How does a binder grip a surface that mixes oily side chains with charges and bare backbone? This site, on an Hsp20/alpha crystallin family protein from a Nitrososphaerales archaeon, sets a helical patch of phenylalanine and leucine beside strands bearing isoleucine, lysine and arginine. A nanobody has to cover the greasy parts without stranding the polar ones.

Target: MGEDETIETIKEIGKRIERLAKDPLESSTFFEFLYDAEKKELVPLTHIHETYDELIVKFDLPCVRREDIDIKCTDEILTIKARMTKGCRLTPFHSSKELEFERYRKSIRLPVLVDTDNAVATFKNGVLEIRLPKRSHGSEVKME

Starting nanobody: EVQLVESGGGLVQAGGSLRLSCVASGIISSDDIMAWYRQPPGNERDWVATIMGERIAYADSVKGRFTVSRDNAKNTLYLQMNSLEPEDTATYYCWDYDFQIWGQGTLVTVSS

Modelled complex:
Amino acid sequence: MGEDETIETIKEIGKRIERLAKDPLESSTFFEFLYDAEKKELVPLTHIHETYDELIVKFDLPCVRREDIDIKCTDEILTIKARMTKGCRLTPFHSSKELEFERYRKSIRLPVLVDTDNAVATFKNGVLEIRLPKRSHGSEVKME
Amino acid sequence: EVQLVESGGGLVQAGGSLRLSCVASGIISSDDIMAWYRQPPGNERDWVATIMGERIAYADSVKGRFTVSRDNAKNTLYLQMNSLEPEDTATYYCWDYDFQIWGQGTLVTVSS
Repeated sequence: MGEDETIETIKEIGKRIERLAKDPLESSTFFEFLYDAEKKELVPLTHIHETYDELIVKFDLPCVRREDIDIKCTDEILTIKARMTKGCRLTPFHSSKELEFERYRKSIRLPVLVDTDNAVATFKNGVLEIRLPKRSHGSEVKME
Repeated sequence: EVQLVESGGGLVQAGGSLRLSCVASGIISSDDIMAWYRQPPGNERDWVATIMGERIAYADSVKGRFTVSRDNAKNTLYLQMNSLEPEDTATYYCWDYDFQIWGQGTLVTVSS
């Protein structure tokens, strides 16, 4: 049971690494944009999806524990930081040198205003999902 | 939902110039990574250029001839293409990292 779960987790991490390497932008040049060597920071794979009621933001955070994720959100900006497990190596451009990433970092200007008080975050299988209810606009202005 | 729309493609003589535009329908962060790709007829999609903030990288085949710029106030990414060659004939696409979306493409045909 636990061994099978560990193997499945390793396979999921491997698939995410392969996506980073096989993306058409995953040339060695593109990876240089994702990695800040001075700060040892990595830009996570990000996906933003807008529904009628919500903005859903997903981050792929392999090698991260739930307790090491820091999420800050205003009604306009979402910022995540996440410390990586020591010794994790994520990119194929590390073909000749040992490089370590210390953390993920990403800030996003949101395409719509959101209600941060009702935001919900979940972390499962290395994916951080943040659901942000949209702020209502066009409320009726009462005459007094 | 954010969408990307390319424009500015067309027919041009070798040695000529074109400027492509990629307009986003929503706000895109200046820290977002955006890129230009191209797909020559009957071939795979090739990387052209990438921009993140002030950092820009180009494929060797276009370096010195193509210039990427971004106008954040207009949510627009540009590709200035100079000294065009018949080998530059392709459908040009813009791509956005945060949203993981492609535009519909704009066709550039360079005649000899």

Every structure here, like every gain, loss or tie, is a computational estimate rather than a measurement. Numbering is sequential along each chain, with no antibody scheme. Changed residues always belong to the nanobody, and the partners they touch belong to the target. Each trial modifies the incumbent, the best design so far, and is compared with it.

Trial 1 is D32Y+Y97F. In CDR1, D32 only grazes K106. In CDR3, Y97 lies against F30, L34 and L45 and hydrogen-bonds to the P44 backbone. The pair ranks higher and becomes the incumbent. In a shifted pose, Y32 rests on I48 and hydrogen-bonds to the R109 backbone, while F97 meets L20, A21 and F30. Tyrosine plausibly suits the strands by offering both a ring and a hydroxyl, though either change could be responsible.

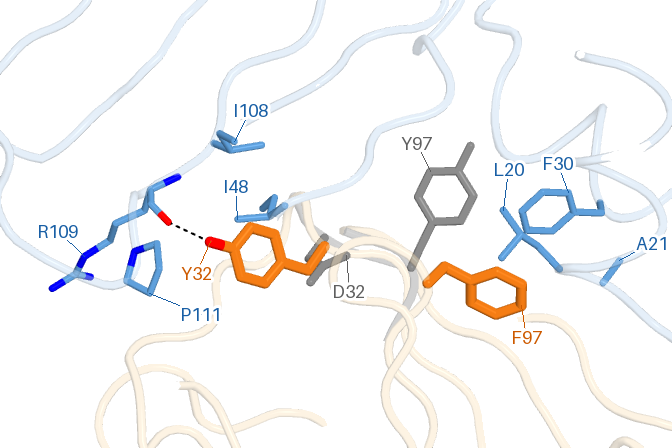
Y97F and D32Y near target F30, I48 and R109, with old side chains gray, new ones orange and target residues blue. In every panel, a dashed line is a polar contact in that particular model; the text follows the consensus of the predictions, so the two can differ.

Trial 2 combines I27T+D31F+Y58W+F99W. I27 brushes P111, D31 contacts S107 and I108, Y58 has no steady partner, and F99 covers I48 and P111. The variant is predicted to bind far worse, and no reliable pose emerges. The larger aromatics may crowd the interface, but the cause cannot be assigned.

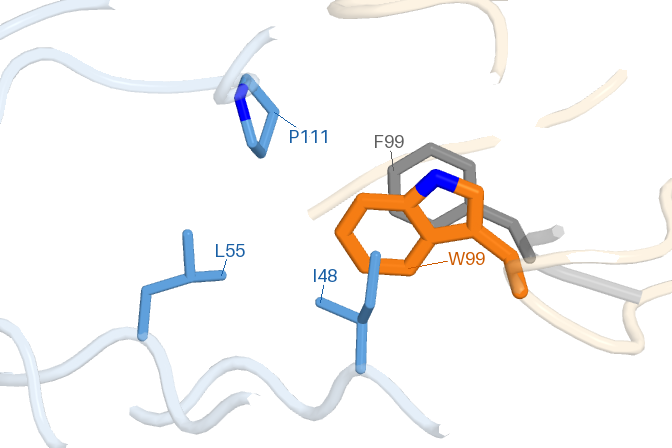
F99W beside target I48, L55 and P111.

Trial 3 makes D31S alone, at the CDR1 position against S107 and I108. It is computed to be strongly unfavorable, with no dependable pose. Aspartate may shape the loop or complement the nearby positive charges, although its contacts alone do not explain so large a loss.

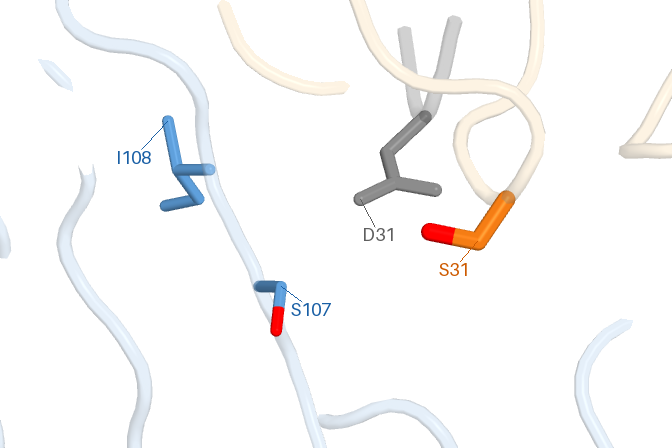
D31S beside target S107 and I108.

Trial 4, S29D, changes a CDR1 serine that leans on R109. The ranking is about the same, and the incumbent stays. D29 adds a salt bridge to R109, whose benefit may be offset by the cost of taking water away from both charges.

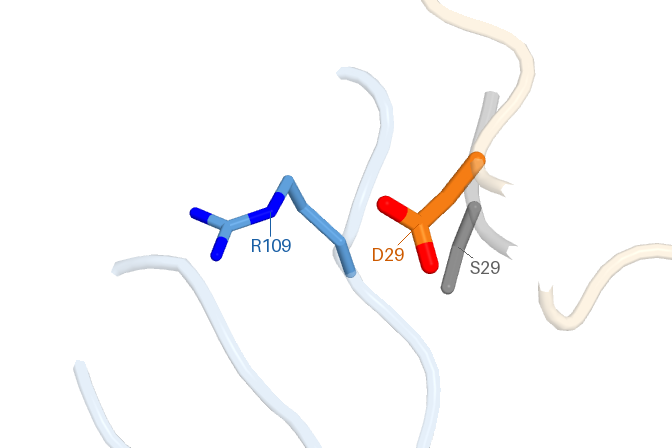
S29D next to target R109.

Trial 5, F97I, replaces the ring touching L20, A21 and F30. The change is computed to be roughly neutral and is not kept. I97 retains only F30, suggesting that a smaller hydrophobic side chain is enough here.

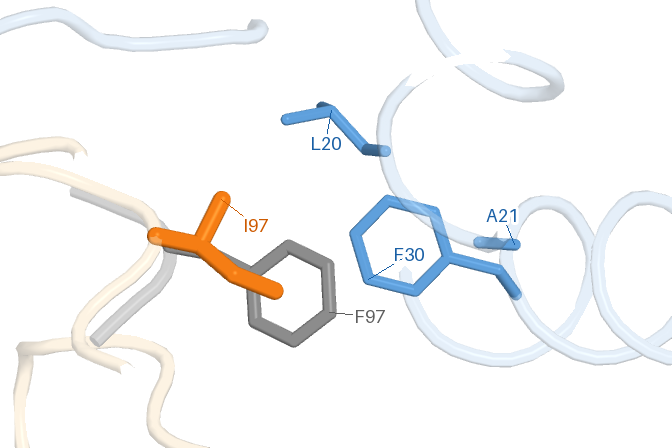
F97I among target L20, A21 and F30.

Trial 6 is Y32N+M52R+E54D+I56T. Y32 holds I48 and the R109 backbone. In CDR2, M52 sits on F33, I56 skims it, and E54 has no lasting contact. The result is a much poorer predicted binder. R52 gains a hydrogen bond to the F33 backbone, but N32 disengages, the pose moves, and nanobody D98 loses its backbone pairing with I48. A loosened hold on the strands is one likely cost.

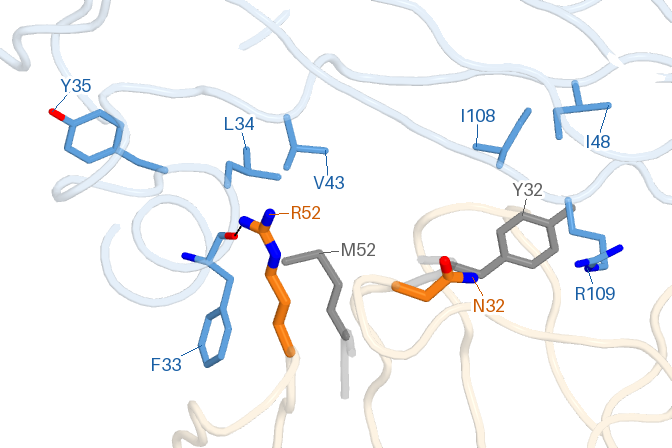
M52R and Y32N with target F33, I48 and R109.

Trial 7 brings D31H+T50I+F97K+F99N. D31 touches S107 and I108, T50 touches F33, F97 meets L20, A21 and F30, and F99 spans I48 and P111. This design ranks lower. In its altered pose, I50 adds L25, but H31 only grazes the target, K97 keeps just F30, and N99 just I48. Putting polar groups where rings covered oily surface probably contributes.

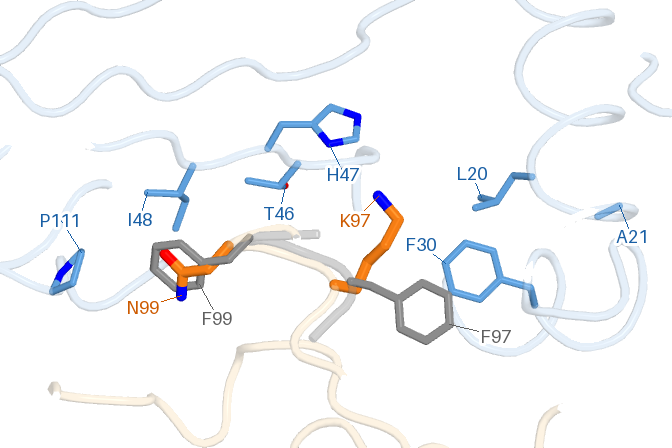
F97K and F99N near target F30, I48 and P111.

Trial 8, Y58F, removes a hydroxyl from a CDR2 residue with no stable target contact. Predicted binding is essentially unchanged, so Y58 stays. F58 finds no partner either, which fits a position outside the interface.

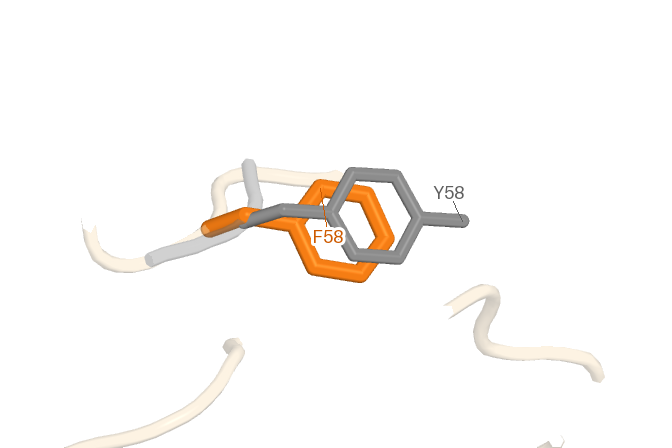
Y58F, with no target residue close enough to draw.

Trial 9 pairs Y32F+A59T. Y32 engages I48 and the R109 backbone, whereas A59 has no regular partner. The combination is computed to be unfavorable. Neither new residue holds a steady contact. Phenylalanine keeps the ring yet loses I48, suggesting that the tyrosine hydroxyl pins the ring in place, though A59T may also matter.

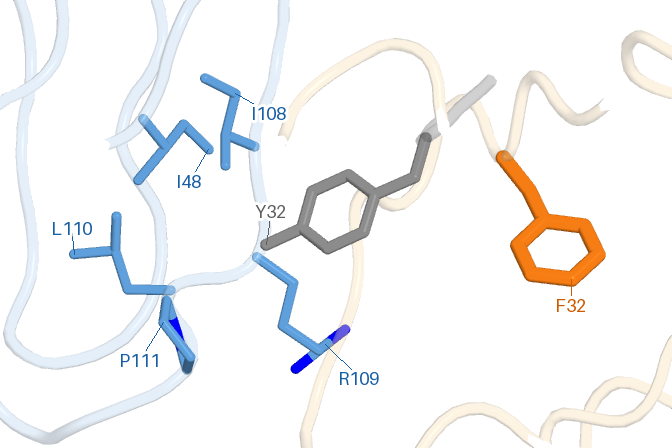
Y32F near target I48, I108 and R109.

Trial 10 is S29D+Y32N+M52Q+F99Y. S29 touches R109, Y32 bridges I48 and the R109 backbone, M52 meets F33, and F99 lies over I48 and P111. Predicted to bind better, this becomes the incumbent. The pose shifts, with D29 forming a salt bridge to R109, Q52 on F33, Y99 on I48 and N32 disengaged. Nanobody I33 gains F33 and W47 gains F30, while F97 trades L20 and F30 for L34. Since S29D alone was neutral, the gain may come from the other changes or from the combined reseating.

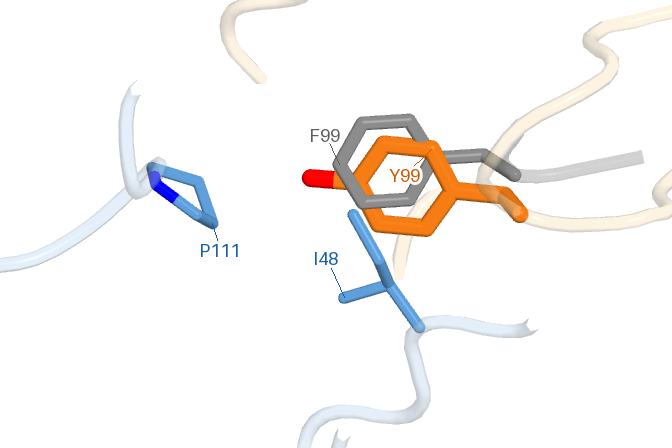
F99Y beside target I48 and P111.

Trial 11 makes D29W+D98G. D29 pairs with the charge of R109. In CDR3, D98 touches T46, bonds backbone to backbone with I48 and forms a salt bridge with K106. The variant ranks far lower and cannot be placed with confidence. Both acids are gone, and glycine may make the loop too flexible to pair with the strand.

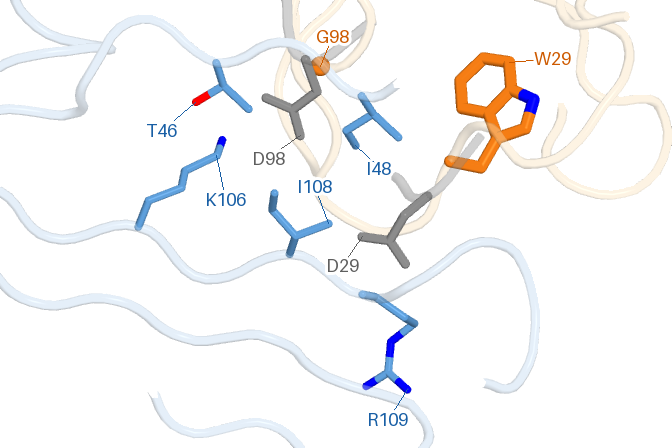
D98G and D29W laid onto the earlier design's pose, near target I48, K106 and R109.

Trial 12 tries I33Y+I51L+Q52R+Y99F. Nanobody I33 contacts F30 and F33, I51 skims F33, Q52 rests on it, and Y99 touches I48. The set is computed to be highly unfavorable and yields no trustworthy pose. Tyrosine and arginine might overfill the space around F33, but neither is tested alone.

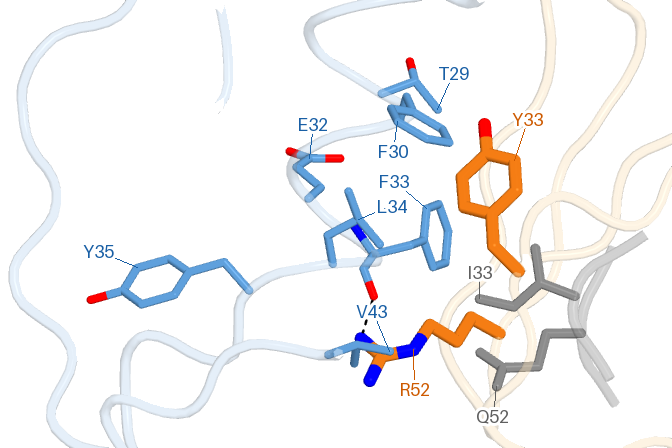
I33Y and Q52R around target F30 and F33.

Trial 13, N32Y, changes an asparagine that has no steady partner. It is a better predicted binder and takes over as incumbent. Y32 nestles against I48 and I108 and hydrogen-bonds to the R109 backbone. Nanobody I27 picks up P111, while I33 lets go of F33. This single change isolates the tyrosine's benefit, and implies that trial 10 advanced despite losing it.

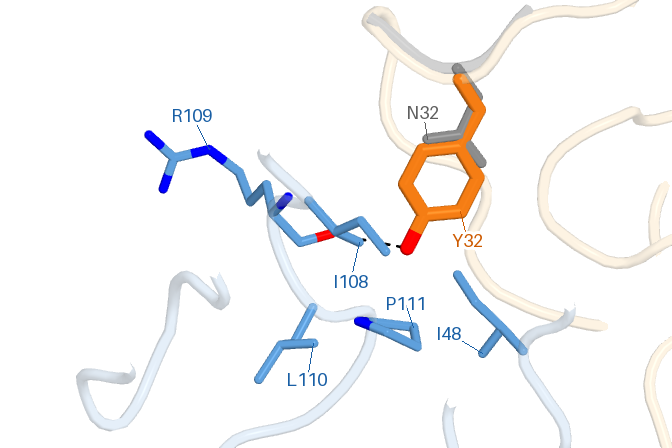
N32Y with target I48, I108 and R109.

Trial 14 is I27M+D29K+Q52M+R55Y. I27 contacts P111, D29 pairs with R109, and Q52 and R55 both touch F33, with R55 also bonding to the target's E32 backbone. Predicted binding is far worse, and the pose is uncertain. Lysine may repel R109, and tyrosine may not reproduce the arginine's hydrogen bond.

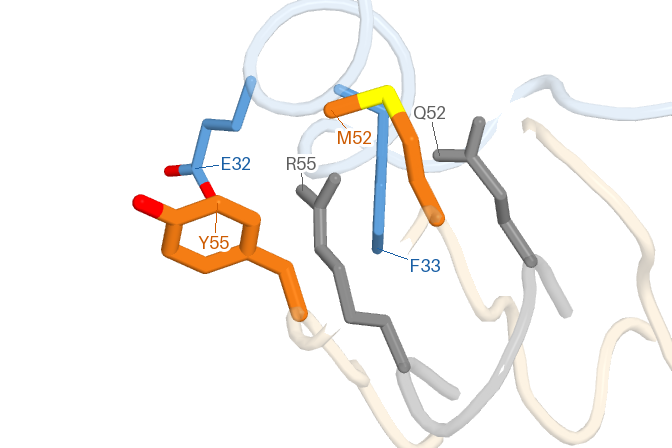
R55Y and Q52M beside target E32 and F33.

Trial 15 combines D29E+I33M+I56P+Y99W. D29 engages R109, I33 meets F30, I56 brushes F33, and Y99 covers I48. It ranks much lower, without a credible pose. Proline could distort CDR2, or tryptophan could be too bulky at position 99. That residue also featured in trial 2, again among other changes.

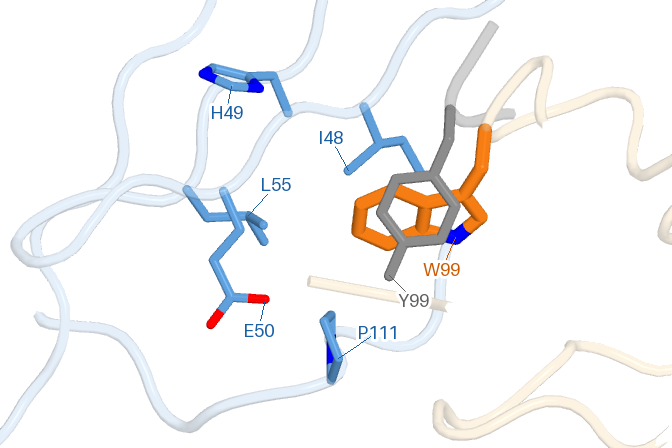
Y99W near target I48, H49 and P111.

Trial 16 makes D29H+T50L+A57L+Y99L. D29 pairs with R109, T50 touches F30 and F33, A57 touches F33, and Y99 sits on I48. The design is a poorer predicted binder. The leucines preserve those contacts, and L57 adds target T29. H29 stays against R109 and bonds to the L110 backbone, but the salt bridge is gone. Nanobody E1 also loses its hydrogen bond to H49, and I27 leaves P111. These losses may outweigh the extra hydrophobic contact.

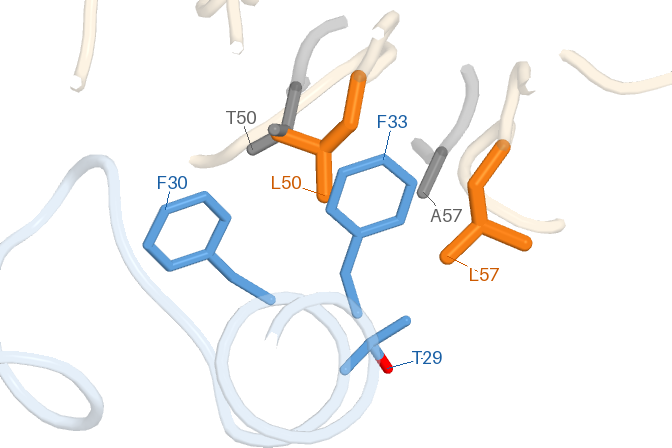
T50L and A57L beside target T29, F30 and F33.

The best design overall comes from trial 13. It carries S29D+D32Y+M52Q+Y97F+F99Y, ranks far higher than the start, and has a confidently predicted interface.

Final nanobody: EVQLVESGGGLVQAGGSLRLSCVASGIIDSDYIMAWYRQPPGNERDWVATIQGERIAYADSVKGRFTVSRDNAKNTLYLQMNSLEPEDTATYYCWDFDYQIWGQGTLVTVSS

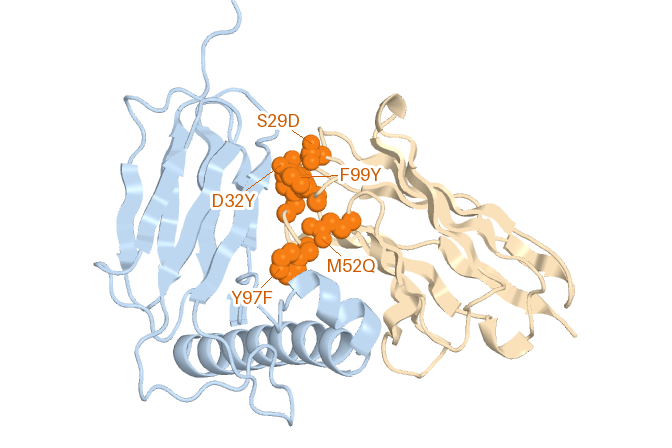
The final complex, with the target pale blue, the nanobody pale orange and side chains that differ from the start as orange spheres.

Along the target's strands, the predictions favor a binder that combines hydrophobic cover with backbone hydrogen bonds. The clearest preferences are tyrosine at nanobody position 32, reaching I48, I108 and the R109 backbone, and aspartate at 31. The best design also keeps D98, which pairs with the I48 backbone and K106, and a medium-sized ring at 99 over I48. D29 complements R109, though it brings no computed gain alone.

At the helical patch, the predictions favor a hydrophobic side chain at 97, where phenylalanine and isoleucine rank alike, and keeping nanobody I33, T50, Q52, R55, A57 and W95 around target F30 and F33. They argue against serine at 31. With less certainty, because the changes came in groups, they also discourage removing the acids, placing a positive charge opposite R109, and using tryptophan at 99, arginine at 52 or extra bulk around F33.